# A nanobody against a putative N-formylglutamate amidohydrolase

The surface covered by this nanobody lay across two helical stretches of a putative bacterial N-formylglutamate amidohydrolase and extended onto a strand and loop near the enzyme's N-terminus. It mixed small, nonpolar side chains with several arginines. The structures and binding outcomes described here all came from computation, and none was measured.

Target sequence: MSSENLLGPEDPAPVELVNPKGRAPLLLVCEHAGQAVPARLGRLGLTQADLDDHIGWDIGAAALARRLALALDAPAVLQRYSRLVIDCNRPPEAPDAMPEVSDARPVPGNHALSEAARRARIDEIFTPFQEAVARQLARSGLRATFSIHSYTPRMRDGQPRAWDAGFLFREDRATSERLARALQALSGDLTIGLNQPYDVDAASDWFVPRHAEPSGLPHSLVEIRNDHIREASGQALWTTRLAHIFRPFLMETSA

Starting nanobody: QVQLVESGGGLVQPGGSLRLSCAASGSNIEYSIMGWYRQAPGKQRELVAHILDELLTNYADSVKGRFTISRDNAKNTVYLQMNSLKPEDTAVYYCNEIGDLDVPQDEDYLDKYGSWGQGTQVTVSS

The two are predicted to dock like this:
């Protein structure tokens, strides 16, 4: 092994395939599923508490994605490294793909990155993940794809975010509206947003403009407020909710 | 944490029926993914069926149309109705509650995690 590689033998592979033989015509994706940091990068100059917080990963999203894959018998592709190493839902050239500051916290391990250091993260984490997603999307017979995310109730310098969940889209508003209506009918007490808490933009996002839209599939990027899914009981409840609203995309008559 | 106890196994002739029960205690399984697995002598444990609720069920191809998984949340119990039994259905049947899946996996992992019962023997023989 070359000493020039970012990922060493003790570092996990960047891609986790869940239920890869799943028969449902649905692909689930979770770009912010993991908290791993390559051993050579230490903790990026952060504490473990910072890496465990929402800046390091989407709290609860991996558990939710894994449970959904099983409940629906669908494959899921999860990214195992912290979004602070490289955000796989951003173009690699975006300034927040390897952020120097996240939620008002400096990320010292990302300051003054050389071009070689940036290239290593792209080649060894970003590219393998995007290739795994593309391979799954090439399967014939798929009927939808959803990316599973979570968000913090409040950023340090922001306003409280009252939405319990959001469905994010760019061109495919209809799929997100359908999901939001179904969720609202299932659980009348929820506050559900469309393009909340975030907008989707082709210059700053990856899954929607670079995977989902070119595939031509119905799609949405699903955001659950992370206080709902920190614990197994909330993860189980939200699995039921999301599985039921995704299920209609599996129910088609074959000719 | 959750305790699972299977019952309802036994000896039955080909073409017969059995209904397996899996009673859960120690935890509410209302939103859990529940499953039935089986292991024949000398074979690996294999998925038979799993259920989130009656609209979200999946079956192995070998049992589809013959077996029905169901649940009764008021009794905290999962069932497997097994009809048109064949000698190849002979196995120990295990109930499973899918637990925390915070372990990265690149293989078939459904049968490796979660809480398991002790199993109930089903024998299909003339």
């Amino acid at each position: 092994m070359s000493s020039e590689n970012l990922l060493g033998p003790e570092d996990p592979a960047p891609v986790e395939l869940v239920n890869p033989k799943g028969r449902a015509p649905l692909l689930l994706v979770c770009e912010h599923a993991g908290q791993a940091v390559p051993a050579r990068l230490g903790r990026l100059g952060l504490t473990q508490a910072d890496l465990d917080d929402h800046i390091g990963w989407d709290i609860g999203a991996a558990a939710l994605a894994r449970r959904l894959a099983l409940a629906l018998d669908a494959p899921a592709v999860l990214q195992r490294y912290s979004r602070l190493v490289i955000d796989c839902n951003r173009p690699p050239e975006a300034p927040d793909a390897m952020p120097e500051v996240s939620d008002a916290r400096p990320v010292p391990g990302n300051h003054a990155l050389s071009e070689a250091a940036r290239r290593a993260r792209i080649d060894e984490i970003f590219t393998p993940f995007q290739e795994a997603v593309a391979r799954q999307l090439a399967r014939s017979g798929l009927r939808a794809t959803f990316s599973i995310h979570s968000y913090t109730p409040r950023m340090r310098d922001g306003q409280p975010r009252a939405w319990d969940a959001g469905f994010l889209f760019r061109e495919d508003r209809a799929t997100s509206e359908r999901l939001a209506r179904a969720l609202q009918a299932l659980s009348g007490d929820l506050t559900i947003g469309l393009n909340q808490p975030y907008d989707v933009d082709a210059a700053s996002d990856w899954f929607v403009p670079r995977h989902a839209e070119p595939s031509g599939l119905p799609h949405s990027l699903v955001e659950i407020r992370n206080d709902h899914i920190r614990e197994a009981s909330g993860q189980a409840l939200w699995t039921t909710r999301l599985a039921h609203i995704f299920r209609p995309f599996l129910m088609e008559t074959s000719a | 944490q959750v305790q699972l106890v299977e019952s309802g196994g036994g000896l039955v002739q080909p073409g017969g029926s059995l209904r397996l029960s899996c009673a859960a205690s120690g935890s509410n399984i209302e939103y859990s993914i529940m499953g039935w697995y089986r292991q024949a002598p000398g074979k690996q444990r294999e998925l038979v069926a799993h259920i989130l609720d009656e609209l979200l069920t999946n079956y192995a191809d070998s049992v589809k149309g013959r077996f029905t998984i169901s649940r009764d949340n008021a009794k905290n119990t999962v069932y497997l109705q097994m009809n048109s039994l064949k000698p190849e259905d002979t196995a120990v049947y295990y109930c499973n509650e899918i637990g925390d899946l915070d372990v990265p996996q690149d293989e078939d992992y459904l049968d490796k995690y979660g809480s398991w019962g002790q199993g109930t023997q089903v024998t299909v023989s003339s």

Residues are numbered sequentially along each chain, without an antibody numbering scheme. Each variant was built on the working design, the best one so far, and compared with it.

## CDR3 beside the target's R66, R67 and E16

The first variant carried D102E in CDR3, which appeared in the model to impair binding. The aspartate had only grazed the target's R66, and with glutamate the nanobody could not be placed reliably. The charge was unchanged, so the extra length may have been the difficulty.

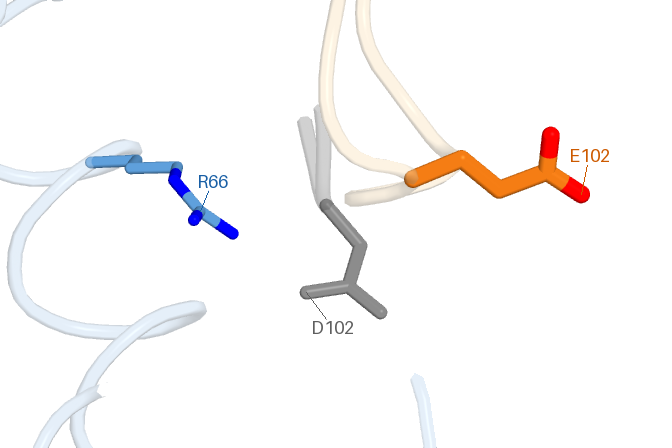
D102E beside target R66, with the old side chain in gray, the new one in orange and target residues in blue. Here and below, any dashes link polar atoms that lie close in one sampled model; the description keeps to bonds found in a majority of the models.

Once D100T was made, the predicted interaction was badly undermined. D100 had made only marginal contact with the target's R67, and the threonine variant found no convincing pose. So faint a contact hardly explained the loss, though the aspartate may have supported the loop's shape or complemented the arginine's charge.

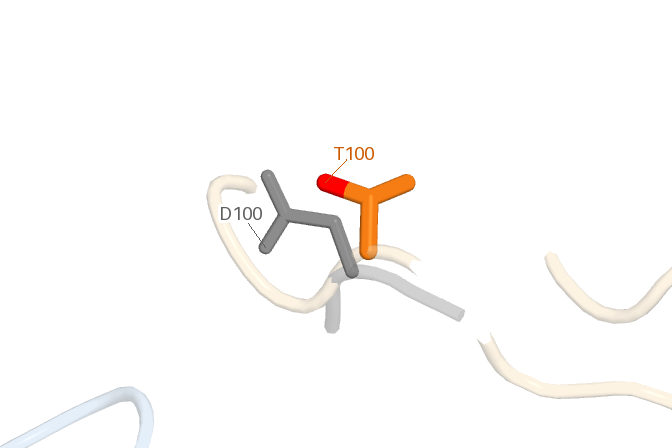
D100T, with no target residue near enough to be drawn.

P104W, farther along CDR3, disfavored binding in the prediction. Proline had rested against the target's E16, whereas the tryptophan variant had no dependable placement. Proline restricts the backbone, and a bulky replacement without that restraint may have unsettled the loop.

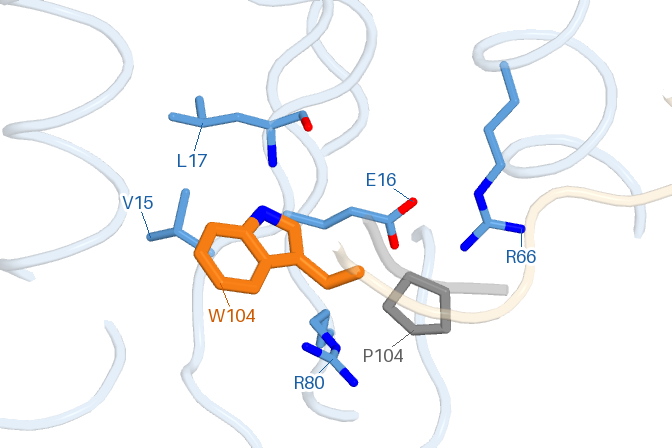
P104W with target V15, E16, L17, R66 and R80.

D102N is worth a look, because it improved predicted binding, and it entered the working design. Where aspartate had brushed only the target's R66, asparagine also brushed A63 and Q235. These contacts were too light to establish a cause, but alongside D102E they suggested that the position suited a short side chain and needed no negative charge.

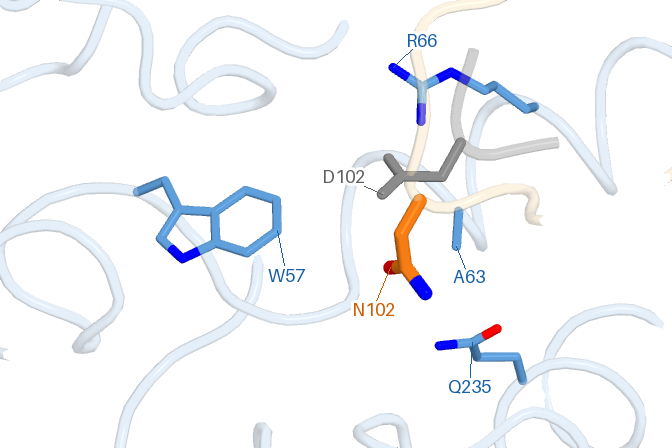
D102N with target W57, A63, R66 and Q235.

The next model carried P104R, which appeared to impair binding severely. In the working design, proline lay lightly against the target's E16, R66 and R80. Arginine kept no stable contact, and the pose shifted. Binder V103, D108 and L110 picked up contacts with target V18, K21 and L70, respectively, but L56 left target T240, and the backbone hydrogen bonds from L101 to target R66 and Q105 to target E16 disappeared. As with tryptophan, the loss of a compact, rigid residue was a plausible cause.

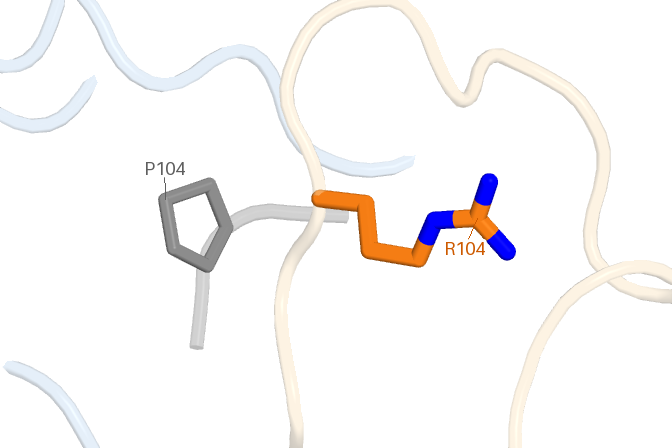
P104R, with the previous binder superposed on the new pose and no target residue near enough to be drawn.

## CDR1 and CDR2 across the helices

With Y31W in CDR1, the modeled interaction was weakened. Both rings lay against the target's A232, S233 and A236, and both residues kept a backbone hydrogen bond to its R67. The local contacts therefore did not explain the result, although binder Q105 did lose touch with target V18.

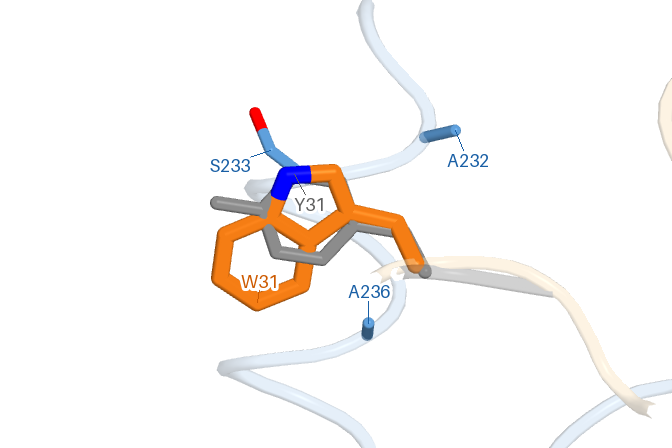
Y31W against target A232, S233 and A236.

L52I in CDR2 disfavored predicted binding. Leucine had leaned on the target's T239, while isoleucine met A71 on the other helix. Binder L55 also lost its packing against target H244, and Q105 against V18. Branching closer to the backbone probably changed how the loop sat between the helices.

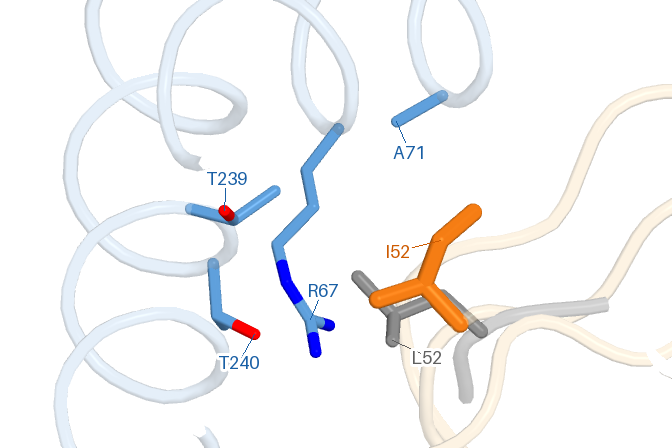
L52I with target R67, A71, T239 and T240.

L52I together with L56I deserves a look, since the pair sharply impaired computed binding. Position 52 again traded the target's T239 for A71. L56 had spanned target A71, T240 and A243, but I56 retained only A71. The drop exceeded that for L52I alone, suggesting an added cost as both positions lost their hold on the C-terminal helix.

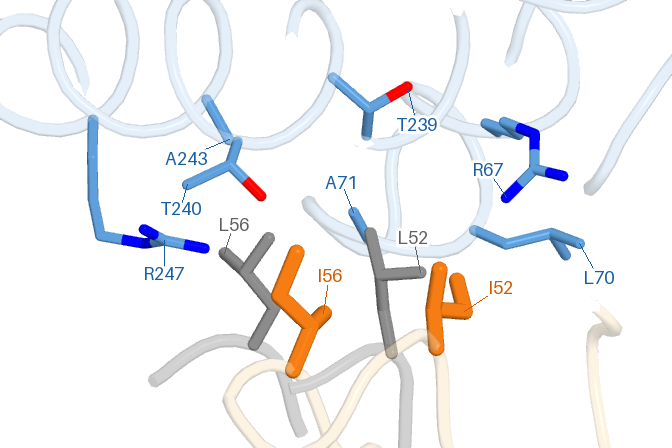
L56I and L52I with target R67, L70, A71, T239, T240, A243 and R247.

L56A, modeled alone, appeared to impair binding. Leucine's packing against the target's A71, T240 and A243 gave way to glancing contacts with A71, A243 and R247. Such small target residues offer little reach of their own, so the binder seemingly had to supply a side chain of the right length and shape to bridge them.

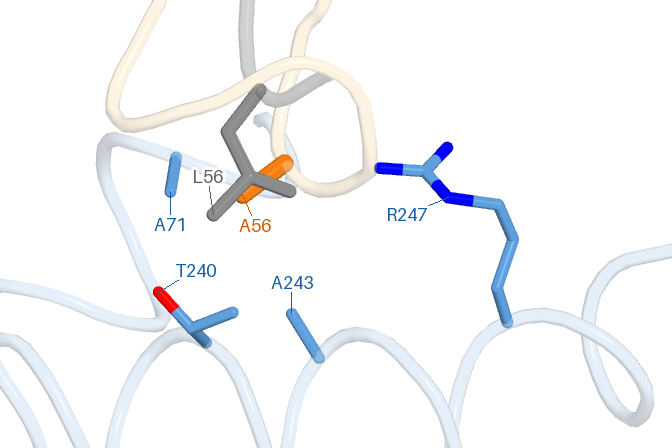
L56A with target A71, T240, A243 and R247.

## CDR1 and CDR3 along the helix bearing R67

Once Y31H and P104W were combined, the predicted interaction was greatly weakened. Tyrosine had covered the target's A232, S233 and A236 and hydrogen-bonded through its backbone to R67, while proline had skimmed E16, R66 and R80. The variant gave no trustworthy pose. P104W had already done this in the starting design, so the histidine's share could not be judged.

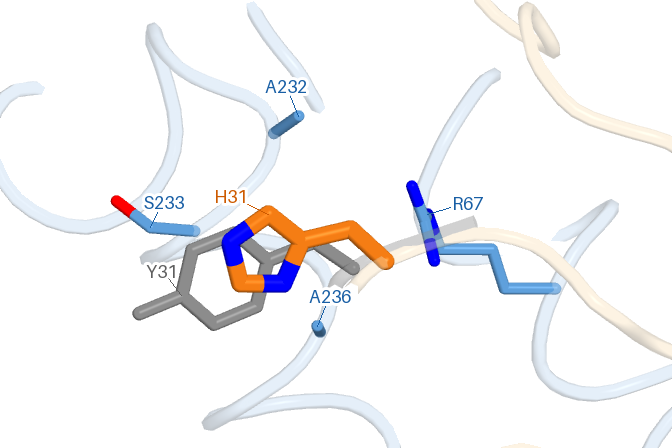
Y31H with target R67, A232, S233 and A236.

L101F in CDR3 favored binding in the model and was carried forward. Leucine had lain against the target's R67, with a backbone hydrogen bond to R66. Phenylalanine kept that bond and spread over A63, R66 and R67, while binder I33 gained contact with target A71. A flat aromatic ring can settle along arginine side chains and onto an exposed alanine, which probably accounted for the gain.

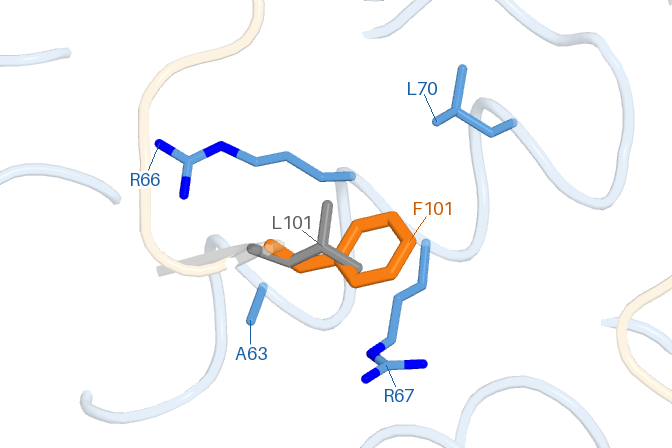
L101F with target A63, R66, R67 and L70.

I33V in CDR1 merits attention, as it greatly impaired predicted binding. Isoleucine had sat against the target's L70 and A71, and with valine no reliable pose emerged. Only one carbon was removed, which suggested a closely fitted hydrophobic contact.

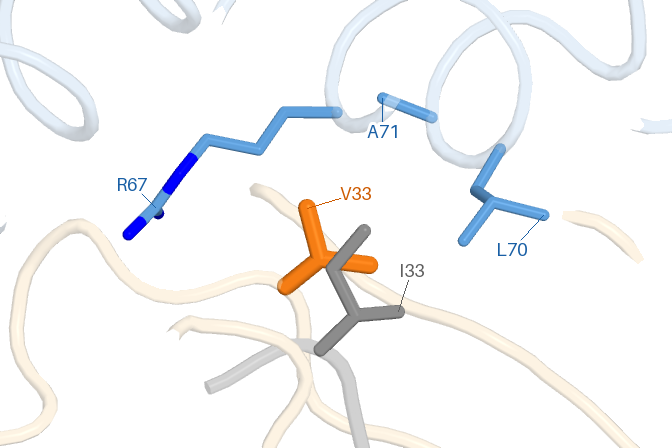
I33V with target R67, L70 and A71.

The next model combined the reversion F101L with V103Y, and binding appeared much poorer. Leucine still touched the target's R66 and R67 but no longer covered A63, and both positions kept their backbone hydrogen bonds to R66. Elsewhere, binder I33 lost its contact with target A71, I98 with L70, and P104 with E16. Removing the phenylalanine presumably contributed, but V103Y was never tested alone.

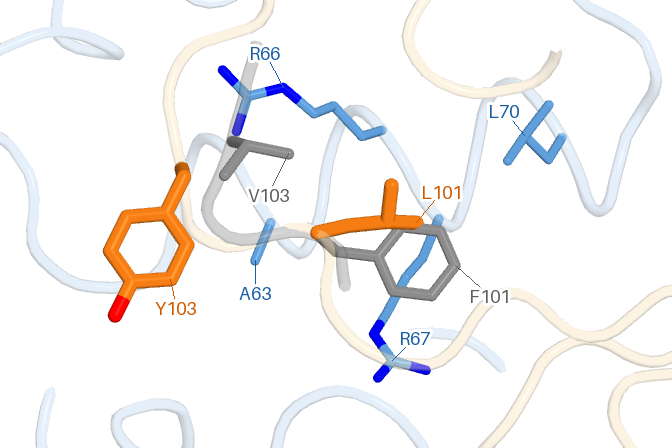
F101L and V103Y with target A63, R66, R67 and L70.

## CDR2 and CDR3 at the margins of the site

Once T57I and D106H were made, the predicted interaction was greatly strengthened, and both joined the working design. In CDR2, T57 had grazed the target's R247, and isoleucine made no lasting contact. In CDR3, D106 had grazed target L17 and R80, whereas histidine settled against E16. Removing a negative charge near that glutamate may have helped, but neither mutation was isolated.

Other contacts changed too. Binder H50 gained packing against target A71 and a hydrogen bond to its backbone, and D53 came against target T240. The gain came despite losing the salt bridge from binder D61 to target R23 and the backbone hydrogen bonds from V103 to target R66 and Q105 to target E16.

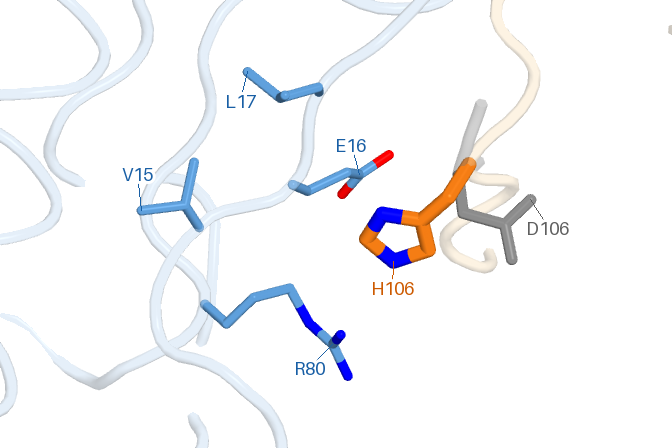
D106H with target V15, E16, L17 and R80.

## The interface as a whole

The best design carried T57I, L101F, D102N and D106H. It was predicted to bind far better than the starting nanobody, with a confidently modeled interface.

Final nanobody: QVQLVESGGGLVQPGGSLRLSCAASGSNIEYSIMGWYRQAPGKQRELVAHILDELLINYADSVKGRFTISRDNAKNTVYLQMNSLKPEDTAVYYCNEIGDFNVPQHEDYLDKYGSWGQGTQVTVSS

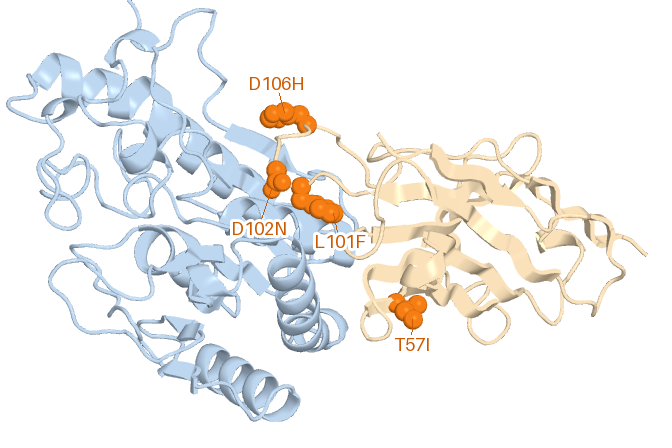
The final complex, with the target in pale blue, the binder in pale orange and the mutated side chains as orange spheres.

Against this target, the predictions favored closely fitted nonpolar coverage of the helices: an aromatic ring at binder position 101 over target A63, R66 and R67, isoleucine at 33 against L70 and A71, leucines at 52 and 56 against T239, T240 and A243, and tyrosine at 31 over A232, S233 and A236. In the final model, hydrogen bonds from binder H50 and N58 to target A71, and from CDR3 to target N19 and K21, complemented this packing, although those positions were not varied.

Within CDR3, the predictions favored aspartate at 100, a short, neutral amide at 102 and proline at 104. Histidine at 106, beside the target's E16, was supported only in combination with isoleucine at 57. The changes to avoid were shortening 33 or 56, swapping the CDR2 leucines for isoleucine, enlarging 31 or 102, and replacing D100 with threonine or P104 with a large side chain.